Designing a minibinder against protein vraC

Target, protein vraC: MPHYLKDGHEQQEMVFHKKDVEAYNQLFKRSNSTDVSPLYCASLWPEFELFKPFISTNLLLKSTEIEQYHPLKIDVIYQVRLTLIEQKKIRQFIKYSFEMKINKNRTNCIYIMQTFLEKV

Starting minibinder: DQFAKLLPLLLLIAQLAIVAKYSKKNKEVNLPWLHILIKKNKKGEEQIKIRRNNSEEISLFAQDFAKSKIGEPITLEILQEFLKKFKEEF

All structures and outcomes here are computed predictions rather than measurements, and real binding may differ.

The first round swaps binder Ala17 to Leu in helix 1, where alanine just grazes target Phe28. How does the variant fare against the starting design?

Result: It is predicted to fare worse, so alanine stays. The variant cannot be placed reliably on the target; leucine may be too bulky here.

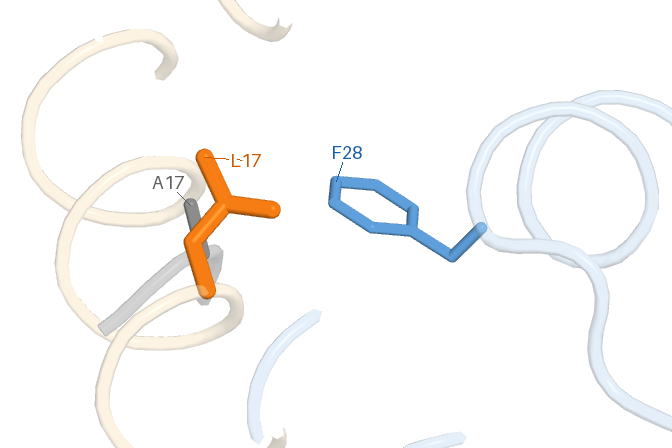
Ala17 to Leu near target Phe28, with the old side chain gray, the new one orange and the target blue. Dashes in these pictures mark polar contacts in a single prediction; some don't hold up in repeat predictions, and the text doesn't count them.

Binder Gln63, in helix 2, hydrogen-bonds to the backbone of target Thr57 and Leu59. Does binding get better or worse with Gln63 to Tyr?

Result: Worse, by the prediction, and the swap is dropped. No dependable complex emerges, but tyrosine probably cannot reproduce glutamine's bonds.

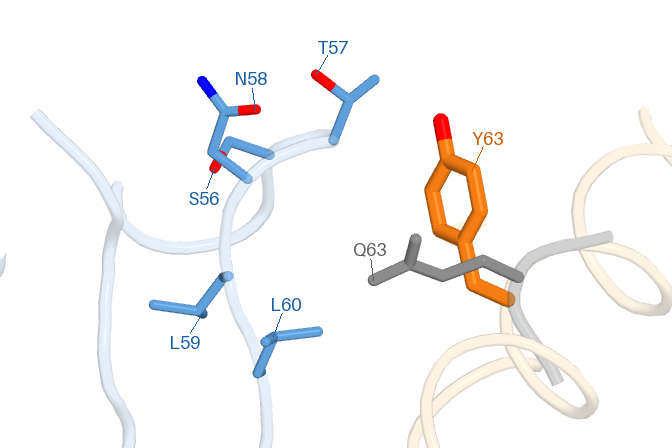
Gln63 to Tyr beside target Thr57 and Leu59.

Binder Leu11, in helix 1, rests against target Leu61. Does Leu11 to Lys make binding tighter?

Result: No, predicted binding is far weaker, and leucine remains. The variant's placement is uncertain, though burying a charge against a hydrophobic residue is a plausible cost.

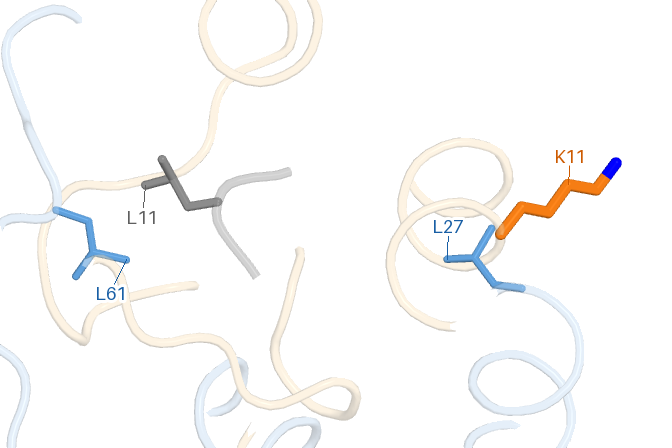
Leu11 to Lys, overlaid on the earlier design's pose, with target Leu27 and Leu61.

Binder Leu16, also in helix 1, nestles among target Tyr24, Phe28 and Leu39. Does Leu16 to Glu raise, lower or preserve binding?

Result: It raises predicted binding greatly, giving the best design so far. Glutamate keeps those neighbors, hydrogen-bonds to target Tyr24 and Ser37, and forms a salt bridge with target Arg30. It seems to satisfy polar groups that leucine cannot use.

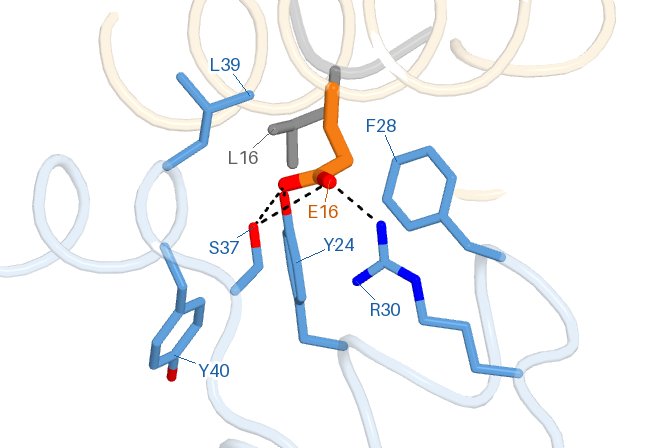
Leu16 to Glu among target Tyr24, Phe28, Arg30, Ser37 and Leu39.

The next round changes that binder residue again, Glu16 to His, along with Leu83 to Phe in helix 3, where leucine touches target Leu27 and Phe28. Good or bad for binding?

Result: Very bad, as modelled, and neither swap is kept. There is no trustworthy complex to inspect. Losing the salt bridge is a likely cause, but the phenylalanine may contribute.

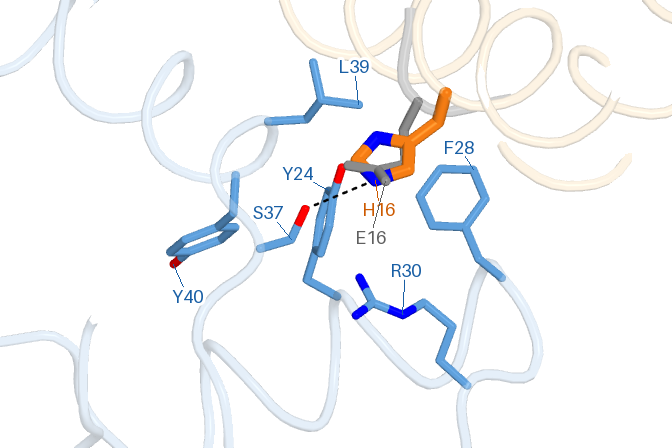
Glu16 to His near target Tyr24, Arg30 and Ser37.

Binder Gln15, in helix 1, touches target Leu61 and hydrogen-bonds to Thr64 and Gln114. Binder Arg52, in strand 3, pairs backbones with target Thr64. How does Gln15 to Ser with Arg52 to Ile fare?

Result: The pair is predicted to fare better, and both swaps carry forward. Ser15 only brushes target Leu39, while Ile52 keeps the backbone pairing. In the binder's loop, Ser55 gains bonds to the backbone of target Leu61 and Lys62 as Asn54 releases Leu61. This rearrangement may help, but neither swap can be credited alone.

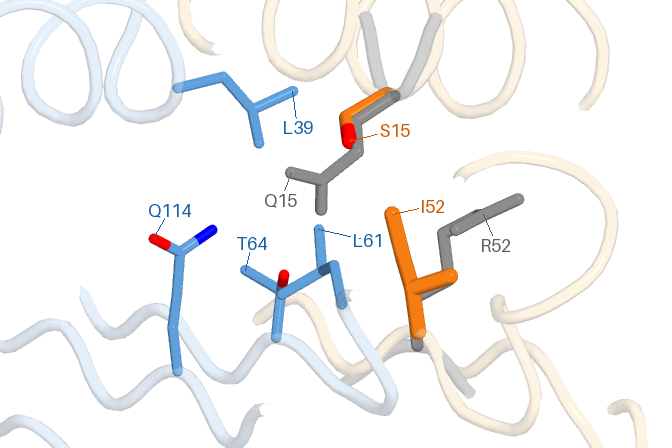
Gln15 to Ser and Arg52 to Ile, with target Leu39, Leu61, Thr64 and Gln114.

Binder Glu56, in helix 2, touches target Leu60 and forms a salt bridge with Lys62; binder Leu83 still meets target Leu27 and Phe28. Is binding better or worse with Glu56 to Trp and Leu83 to Trp?

Result: It is expected to be worse, so both are discarded. Trp56 lies against target Leu60, Phe93 and Leu117 without the salt bridge, and Trp83 retains only Phe28. The new packing apparently fails to repay the losses.

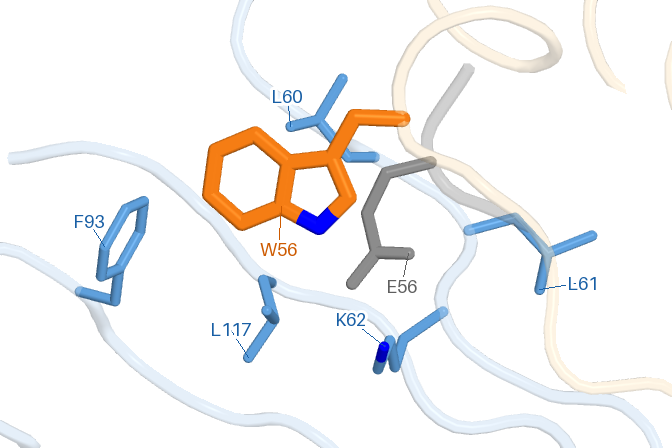
Glu56 to Trp with target Leu60, Lys62, Phe93 and Leu117.

Binder Glu16 holds target Tyr24, Ser37 and Arg30, while binder Ile48, in strand 3, leans on target Pro38 and Gln68. Does Glu16 to Tyr with Ile48 to Arg tighten binding?

Result: No, computed binding is much weaker, and neither stays. Tyr16 hydrogen-bonds to target Arg30 but loses the salt bridge and the bonds to Tyr24 and Ser37. Arg48 also brings positive charge near Arg30, so lost attraction and added repulsion may both matter.

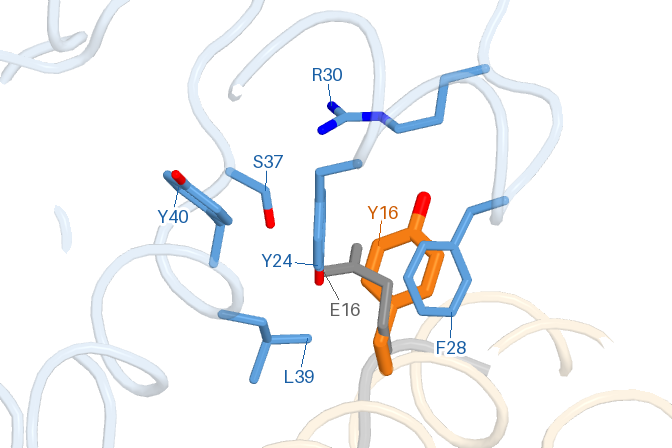
Glu16 to Tyr near target Tyr24, Phe28, Arg30 and Ser37.

Binder Leu12, in helix 1, contacts target Tyr24, Leu39, Tyr40 and Ser43. Does Leu12 to Ala raise, lower or preserve binding?

Result: It raises predicted binding and joins the best design so far. The Ala12 backbone hydrogen-bonds to target Tyr24, and binder Pro8, Leu9 and Ser15 settle against target Ser43, Tyr24 and Leu39, respectively. A smaller side chain probably lets the helix sit closer.

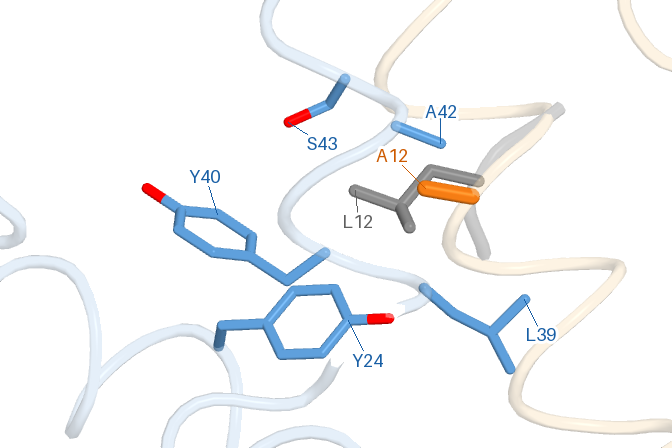
Leu12 to Ala among target Tyr24, Leu39, Tyr40 and Ser43.

Binder Leu9, in helix 1, now lies against target Tyr24. Is Leu9 to Lys good or bad for binding?

Result: Neither, as predicted, so leucine stays. Lysine merely skims target Ser43, and binder Ala12 loses its bond to Tyr24, suggesting that this bond is dispensable.

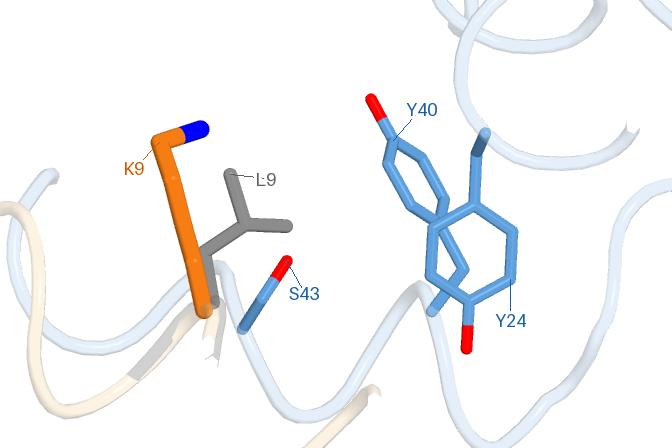
Leu9 to Lys near target Tyr24, Tyr40 and Ser43.

Binder Ile13, in helix 1, touches target Leu27 and Phe28. Binder Ile50, in strand 3, touches target Leu39 and pairs backbones with Ile66. How does Ile13 to Leu with Ile50 to Val compare with the best design so far?

Result: It fares about equally in the prediction and is not adopted. Leu13 trades target Leu27 for Tyr24; Val50 loses Leu39 but keeps the pairing. Similar hydrophobic side chains seem tolerated.

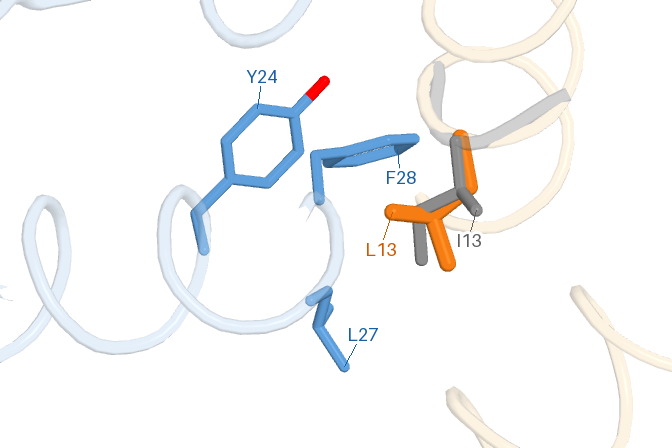
Ile13 to Leu beside target Tyr24, Leu27 and Phe28.

Binder Lys5, in helix 1, has no consistent contact with the target. Does binding get better or worse with Lys5 to Glu?

Result: Most likely neither, by the prediction, and lysine remains. Glutamate scarcely reaches target Pro46, so the position is probably too peripheral for charge to matter.

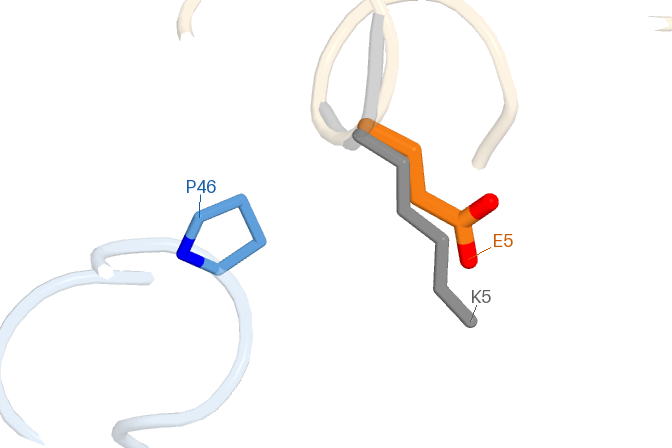
Lys5 to Glu near target Pro46.

Binder Asn53, in strand 3, lightly brushes target Lys62 and Ser63. Does Asn53 to Asp make binding tighter?

Result: No, modelled binding is essentially unchanged, and asparagine stays. Aspartate makes the same faint contacts and no salt bridge with Lys62, which may be why its charge adds nothing.

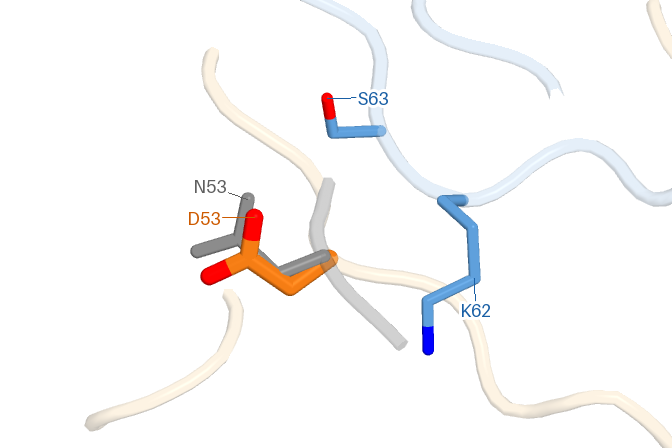
Asn53 to Asp beside target Lys62 and Ser63.

Binder Pro8, in helix 1, sits against target Ser43, Pro46 and Ile55. Does Pro8 to Tyr raise, lower or preserve binding?

Result: It preserves predicted binding, and proline is retained. Tyrosine leaves target Ile55 and reaches the aromatic Trp45, Phe51 and Phe116. The contacts do not explain why this brings no gain.

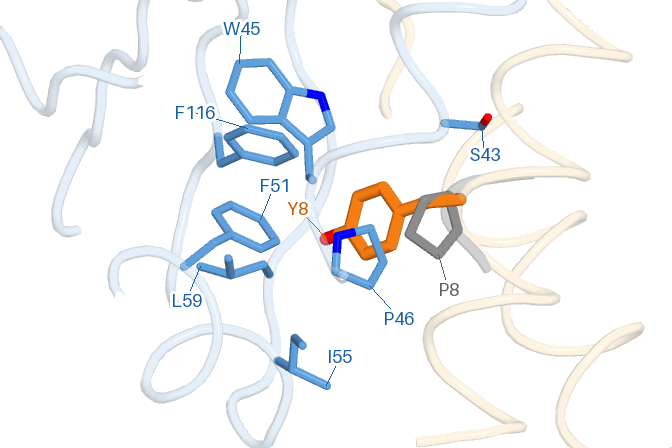
Pro8 to Tyr among target Ser43, Trp45, Pro46, Phe51 and Phe116.

Binder Leu79, in helix 3, rests on target Leu27. Good or bad for binding: Leu79 to Ile?

Result: Neither, as computed, so the design is unchanged. Isoleucine also meets Leu27, and either hydrophobic shape appears to serve.

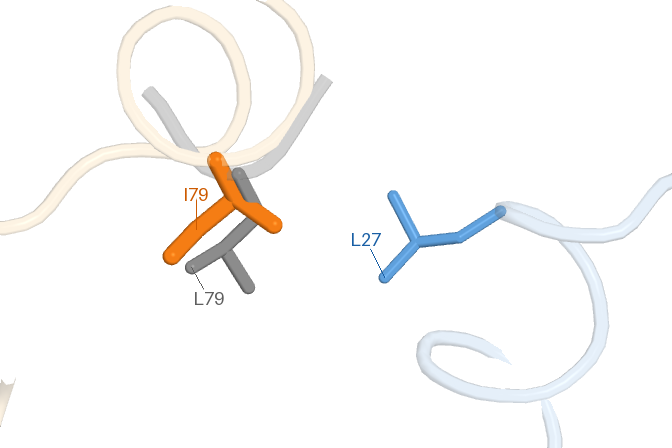
Leu79 to Ile beside target Leu27.

Binder Ile48 touches target Pro38 and pairs backbones with Gln68, while binder Ser55, in the loop, bonds to the backbone of target Leu61 and Lys62. How does Ile48 to Ala with Ser55 to Gln fare?

Result: It is predicted to fare about equally, and neither swap is kept. Ala48 retains only the backbone pairing, while Gln55 lies along target Leu61 to Ser63 and hydrogen-bonds to Thr64. A gain may offset a loss, or both swaps may be neutral.

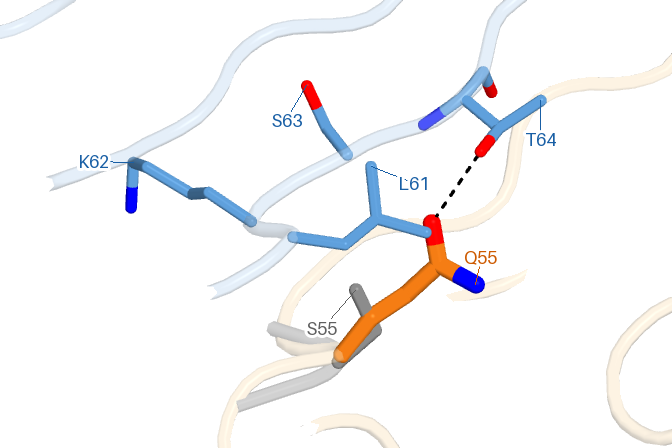
Ser55 to Gln along target Leu61, Lys62, Ser63 and Thr64.

The best design overall carries Leu12 to Ala, Gln15 to Ser, Leu16 to Glu and Arg52 to Ile, and is predicted to bind far better than the start.

Final minibinder: DQFAKLLPLLLAIASEAIVAKYSKKNKEVNLPWLHILIKKNKKGEEQIKIRINNSEEISLFAQDFAKSKIGEPITLEILQEFLKKFKEEF

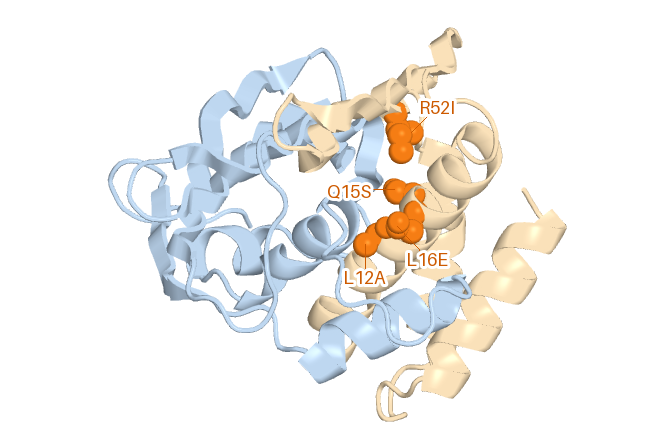
The whole final complex, with the target pale blue, the binder pale orange and side chains that differ from the start as orange spheres.

The predictions favor, above all, glutamate at binder position 16, facing target Tyr24, Arg30 and Ser37. Around it, helix 1 does best with small residues at 12 and 17 and hydrophobic ones at 11 and 13. Serine at 15 with isoleucine at 52 is favored as a pair. Binder positions 48, 50 and 52 pair backbones with target Gln68, Ile66 and Thr64, an arrangement that survives several side-chain changes. Binder Gln63 supplies a hydrogen bond to the target backbone, and the leucines of helix 3 cover target Leu27 and Phe28.

The predictions disfavor lysine at binder position 11, leucine at 17 and tyrosine at 63. On the less certain evidence of paired swaps, they also argue against replacing Glu16, placing positive charge near target Arg30, or putting large aromatic residues at binder positions 56 and 83.